# Shaping a nanobody against methylmalonyl-CoA epimerase

The target is a bacterial methylmalonyl-CoA epimerase, an enzyme that interconverts the R and S forms of methylmalonyl-CoA. The site combines a charged helix and its neighbouring loop with a largely hydrophobic patch of strands.

Target sequence: MIKKINHVGVAVKDLDKAVSLFENAFGAKVIFRKVFEDQKLESAMVSMGENRFELSQTIDPDGVMGKFIENRGEGIHHVSLQVEDMEKAIAHFENQGLKVVGKGTVGSGGNKICFLHPKDIFGVLIEIIEPAKG

Starting nanobody: QVQLQESGGGLVQAGGSLRLSCTYSGQGFSTSDMGWFRQAPGKERETVATISWTGRSTQYADAVKGRFTISRDNAKDTVYLEMNSLKPEDTAVYYCASNYLLLPPGIFDNWGQGTQVTVSS

Here is the predicted structure of the unmutated complex.
Amino acid sequence: MIKKINHVGVAVKDLDKAVSLFENAFGAKVIFRKVFEDQKLESAMVSMGENRFELSQTIDPDGVMGKFIENRGEGIHHVSLQVEDMEKAIAHFENQGLKVVGKGTVGSGGNKICFLHPKDIFGVLIEIIEPAKG
Amino acid sequence: QVQLQESGGGLVQAGGSLRLSCTYSGQGFSTSDMGWFRQAPGKERETVATISWTGRSTQYADAVKGRFTISRDNAKDTVYLEMNSLKPEDTAVYYCASNYLLLPPGIFDNWGQGTQVTVSS
């Protein structure tokens, strides 16, 4: 069962400019900004009320955001949906005929994540996240 | 949809060489990361080698470094694994796989049927 949209991921060419735009136009506040060396990108998580956007700039053209921008330009890369119980969610999604990939991935802070393959969801990459217990 | 077909497996003596090919059918080869994986009987599937969509970045399992080479030919929508100095431990079914454009690195979502490589003493 989906509880809420956790965040929307956006690929950008210039993270400083993107953060400034979100701050100035939308009143966004930076929650954190970090380099993720394994994914070859730098991200800023920004909030606007209860809504969050993850703005990501590639560090390397071979990385996932570099590949995305080369093929599709800047824009929405994924939508992250929050669940309470990852194992129950996966079982439900597979029962609905959706392809789940990346099972068993654990993010920083102990969050469990996986993905729904976009081919069955109109080309939208859905990330599923279960926040670490408290 | 994307289909992957491996070829070039077979029986070879230790110390010998083989070249595996994987033909990619469908859209998106030029934006796909590609990989070779293997599975011996009773063992889990393991990564052998990967190559980025640009061809600039490659990774190899420690057991095959210096002996195997992954490459890609975008004109033929094909990825290769050149296997030299083969050992009996290399005996396995070898699978080709691709990574869809949006997926994080290391999540391979399309798989071939596999080709058997048997290395005899």

Numbering runs sequentially along each chain, with no antibody scheme. All structures and outcomes here are computed rather than measured. Each design is built from, and compared with, the best so far: the current lead.

## CDR3 and CDR2 side chains

Does Leu102Met shift predicted affinity up or down?

Result: Neither; predicted affinity is about the same, and the lead stands. In CDR3, methionine keeps leucine's contacts with target Phe68, Pro118 and Leu125 and its backbone hydrogen bond to His77, losing only Arg72. This hydrophobic spot seems to accept more than one shape.

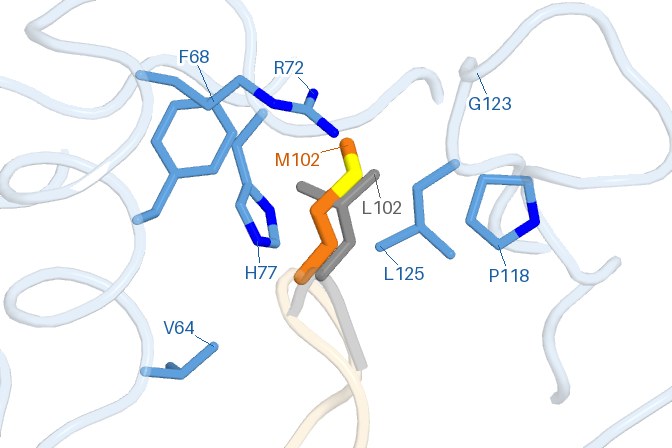
Leu102Met near target Phe68, His77 and Leu125, with the old side chain gray, the new one orange and target residues blue. In every panel, a dashed line is a polar contact in that particular model; a bond that most other predictions lack is treated as absent in the text.

Does Ser57Gln enhance modelled binding?

Result: No, modelled binding is essentially unaltered, so serine stays. This CDR2 residue only grazes target Lys40 and Asp62, whereas glutamine hydrogen-bonds to Lys40 and Asp60 and rests against Asp62. Such bonds may merely replace bonds to water.

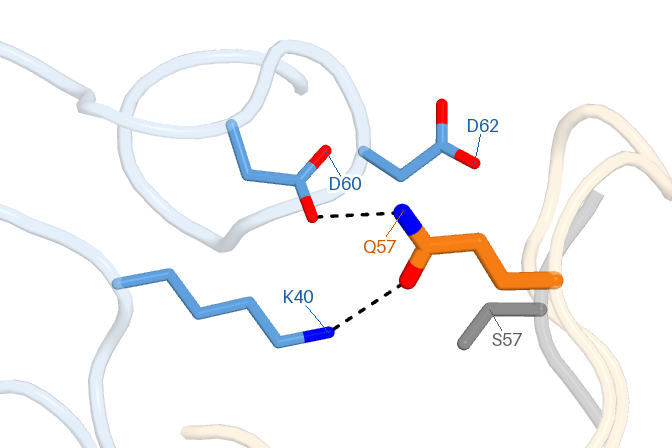
Ser57Gln with target Lys40, Asp60 and Asp62.

## Along the helix and strands

Can Thr31Phe with Pro105Asp be regarded as beneficial for predicted binding?

Result: Yes, the pair is predicted to help, and this design becomes the lead. In CDR1, phenylalanine trades threonine's backbone hydrogen bond to target Lys67 for broader packing across Lys67, Glu70 and Asn71. In CDR3, proline lay against target Val64; aspartate hydrogen-bonds to that residue's backbone, touches Gly63 and bonds through its own backbone to Gln39. Either replacement could be responsible.

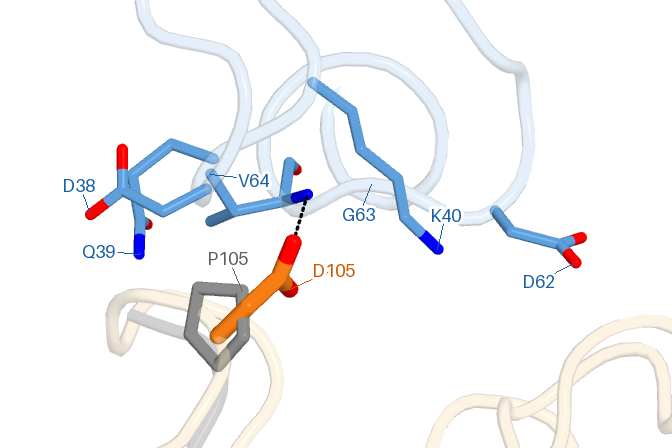
Pro105Asp with target Gln39, Gly63 and Val64.

Does Tyr100Leu with Leu103Tyr weaken the computed interaction?

Result: Yes, the computed interaction weakens greatly, and both are discarded. Binder Tyr100 lies against target His117 and Pro118, while leucine finds no lasting contact. Tyrosine at 103 keeps target Val101 and adds Phe115 and Leu125, but binder Ser57 and Asn99 lose their hydrogen bonds. The missing ring at 100 is a plausible cause, though not isolated here.

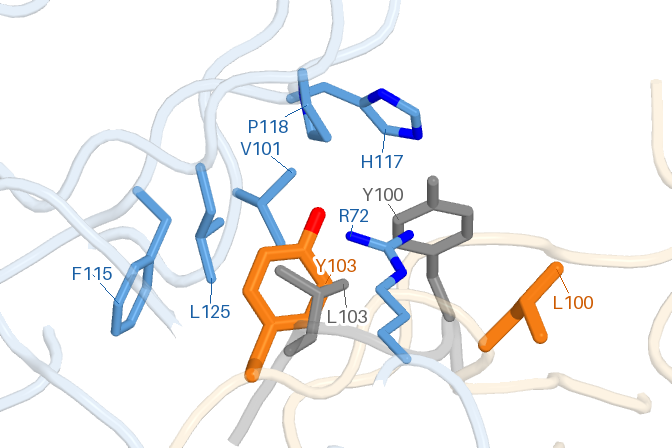
Tyr100Leu and Leu103Tyr with target Val101, Phe115, His117 and Pro118.

Imagine the current lead with only Phe31Ile and Leu102Gly added. How would its predicted affinity compare?

Result: Predicted affinity is lower, so neither is kept. Isoleucine retains target Asn71 but lets go of Lys67 and Glu70. Glycine preserves the backbone bond to target His77 but has no side chain to offer Phe68, Arg72, Pro118 or Leu125. Lost packing at either position could explain the drop.

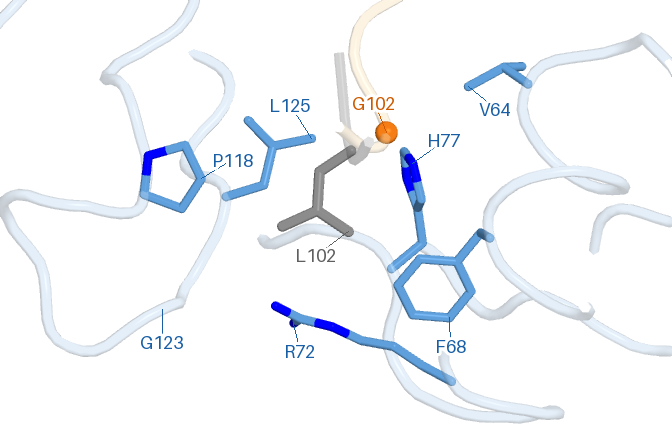
Leu102Gly with target Phe68, Arg72, His77 and Leu125.

What would you expect from Tyr100Arg together with Leu101Ile?

Result: Expect much weaker binding; the lead stands. Binder Tyr100 normally meets target His117 and Pro118, and Leu101 meets Lys67 and Asn71. The new design cannot be placed reliably on the target, so its contacts offer no explanation.

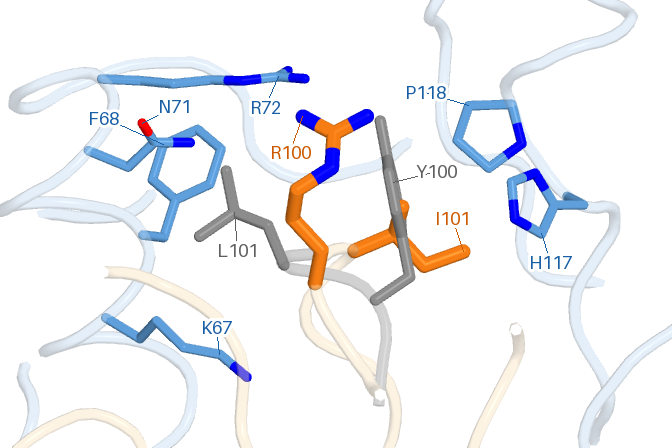
Tyr100Arg and Leu101Ile with target Lys67, Asn71, Arg72 and His117.

In which direction does Asn99Gln move predicted affinity?

Result: Upward; affinity is predicted to rise, and Gln99 joins the lead. Both amides hydrogen-bond to target Lys67. Meanwhile binder Tyr100 gains a hydrogen bond to target Arg72, and Asp105 loses touch with Gly63. The longer side chain may let CDR3 settle more comfortably.

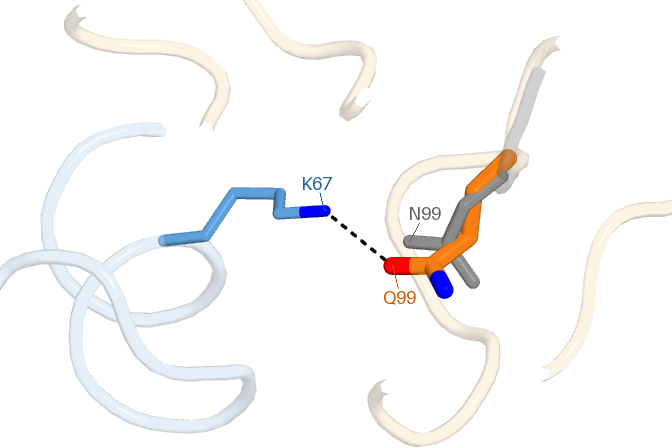
Asn99Gln with target Lys67.

## The acidic loop and the strand patch

Does Ser57Pro with Pro104Ile enhance modelled binding?

Result: No, modelled binding falls sharply, and both are dropped. In the lead, Ser57 hydrogen-bonds to target Asp62 and Pro104 sits against Phe115. The new design has no dependable bound structure. Adding one proline and removing another could reshape both loops, but that is conjecture.

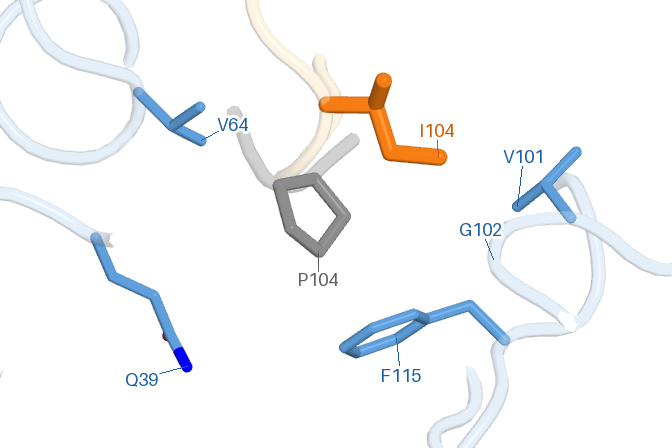
Pro104Ile with target Val101 and Phe115.

Can Ser52Lys be counted as beneficial for predicted engagement?

Result: Yes, it is predicted to be beneficial and is carried forward. Serine hydrogen-bonds to target Asp62; lysine stays against that residue and bonds to its backbone. Binder Phe31 gains a backbone bond to target Lys67, while Ser57 loses a bond to Asp62. A positive charge plausibly suits this acidic loop, although no salt bridge appears.

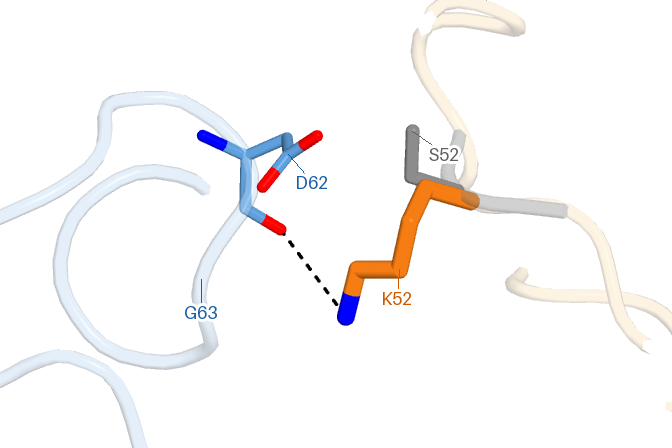
Ser52Lys with target Asp62 and Gly63.

Does Ile107Tyr weaken the computed interaction?

Result: Yes, the computed interaction is weaker, so isoleucine stays. Tyrosine keeps the contacts with target Val101, Gly102 and Phe115 and adds packing and a hydrogen bond with Thr105, while binder Phe31 loses its backbone bond to Lys67. The local contacts do not explain the decline.

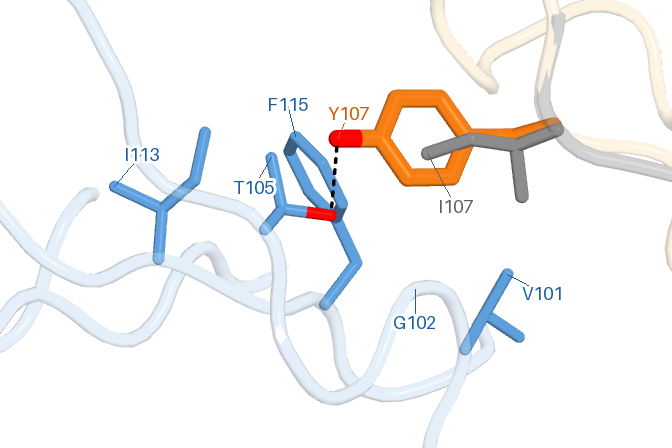
Ile107Tyr with target Val101, Gly102, Thr105 and Phe115.

## The charged helix and its neighbours

Imagine a design differing from the current lead only by Leu101Ile and Asp109Glu. How would its predicted affinity compare?

Result: Predicted affinity is far lower, and neither is retained. Binder Leu101 touches target Lys67 and Asn71, while Asp109 hydrogen-bonds to His117 and, through its backbone, to Lys99. No trustworthy arrangement emerges afterwards. Both designs containing Leu101Ile fare badly, but neither isolates it.

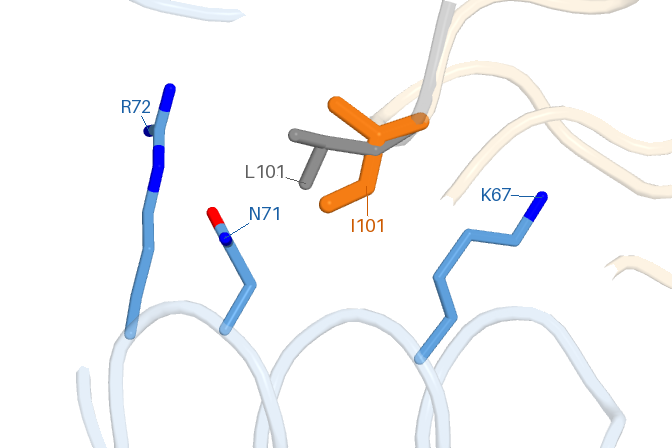
Leu101Ile with target Lys67, Asn71 and Arg72.

What would you expect if Phe31Trp were applied?

Result: Expect roughly unchanged binding, so phenylalanine remains. Tryptophan keeps the backbone bond to target Lys67 and still covers Glu70 and Asn71, but no longer packs against Lys67. The larger ring seems tolerated without adding anything.

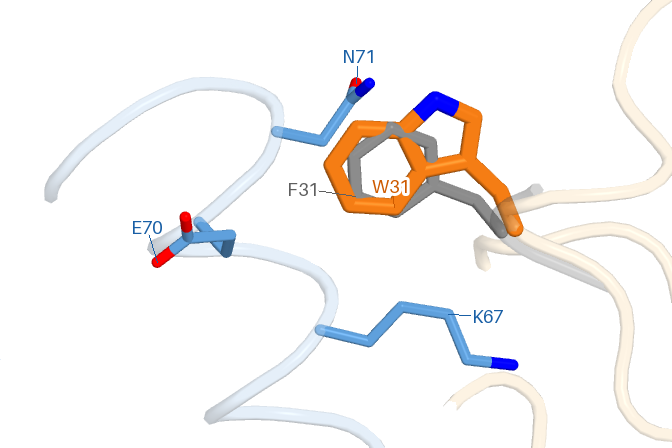
Phe31Trp with target Lys67, Glu70 and Asn71.

Which way do Leu101Asp and Leu102Val together shift predicted affinity?

Result: Upward; predicted affinity rises, and both enter the lead. Leucine at 101 simply leaned on target Lys67 and Asn71; aspartate keeps Lys67, hydrogen-bonds to Asn71 and forms a salt bridge with Arg72. Valine at 102 gives up target Pro118 but retains Phe68, Arg72, Leu125 and the backbone bond to His77. Charge pairing is an attractive explanation, though the credit cannot be divided.

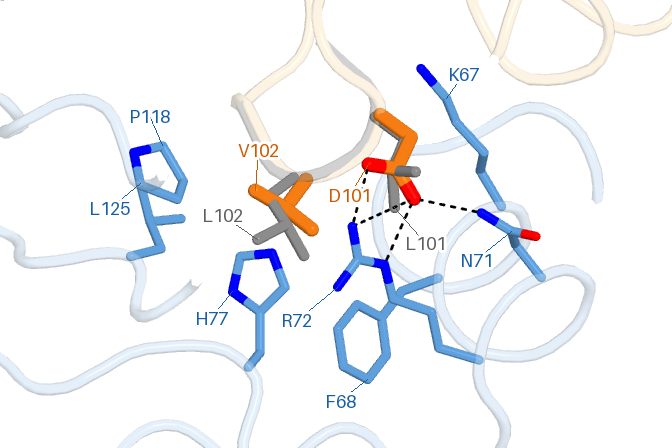
Leu101Asp and Leu102Val with target Phe68, Asn71, Arg72 and Leu125.

Does Tyr100Asp enhance modelled binding?

Result: No, it greatly reduces modelled binding, and tyrosine stays. The ring's packing against target His117 and Pro118 gives way to faint brushes with Lys67, Arg72 and His117. Binder Phe31, Lys52 and Asp105 also lose hydrogen bonds. This lone replacement suggests that Tyr100 steadies the wider interface, consistent with the leucine and arginine designs.

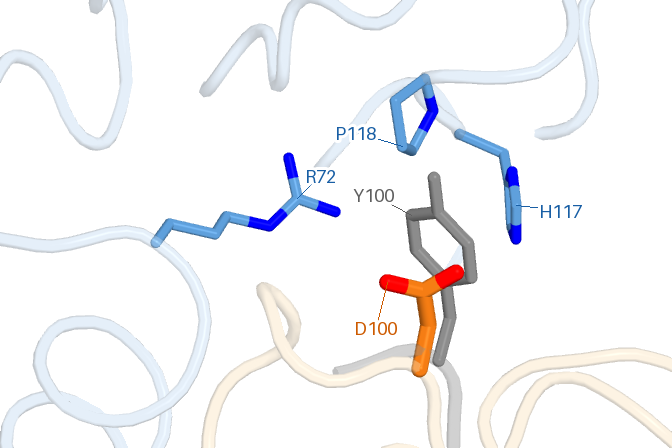
Tyr100Asp with target Arg72, His117 and Pro118.

Can Phe31Tyr with Asp33Gly be regarded as beneficial for predicted binding?

Result: No, the pair is predicted to be strongly detrimental and is set aside. Tyrosine covers the same target residues as phenylalanine but loses the backbone bond to Lys67. Glycine removes binder Asp33's salt bridge to that lysine and scarcely reaches it. The lost bridge is the likelier cause, though it is not tested alone.

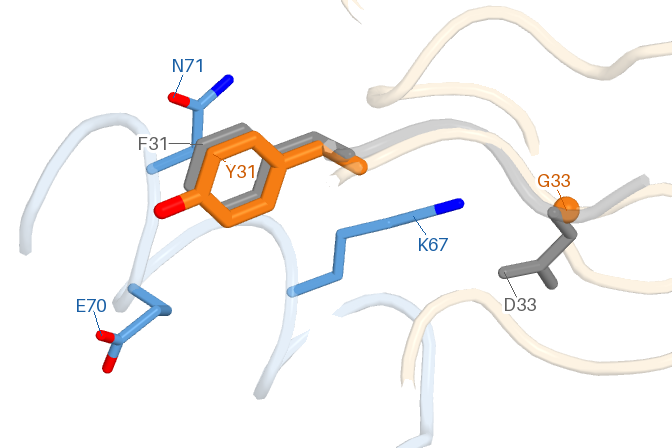
Phe31Tyr and Asp33Gly with target Lys67, Glu70 and Asn71.

## The whole interface

The best design carries Thr31Phe, Ser52Lys, Asn99Gln, Leu101Asp, Leu102Val and Pro105Asp. It is predicted to bind far better than the start, with a confidently modelled interface.

Final sequence: QVQLQESGGGLVQAGGSLRLSCTYSGQGFSFSDMGWFRQAPGKERETVATIKWTGRSTQYADAVKGRFTISRDNAKDTVYLEMNSLKPEDTAVYYCASQYDVLPDGIFDNWGQGTQVTVSS

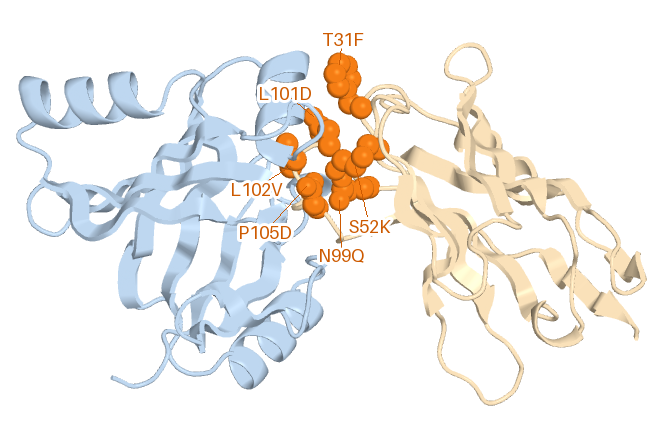
The final complex, with the target pale blue, the binder pale orange and side chains that differ from the start as orange spheres.

Along the target's helix, the predictions favor polar partners: binder Asp33 and Gln99 for target Lys67, and Asp101 for Asn71 and Arg72, with phenylalanine or tryptophan at binder position 31. At the acidic loop they favor binder Lys52, which meets target Asp62 alongside the untested Trp53 and Thr54. Binder Asp105 bonds to the nearby backbone of target Val64.

Elsewhere in CDR3, they favor Tyr100 against target His117 and Pro118, a hydrophobic side chain at 102 against Phe68 and Leu125, and isoleucine over tyrosine at 107.

Above all, the predictions argue against replacing Tyr100. Glycine at 33 or 102, isoleucine at 31, 101 or 104, proline at 57, tyrosine at 31 or 103 and glutamate at 109 also warrant caution, though each appears only in paired replacements.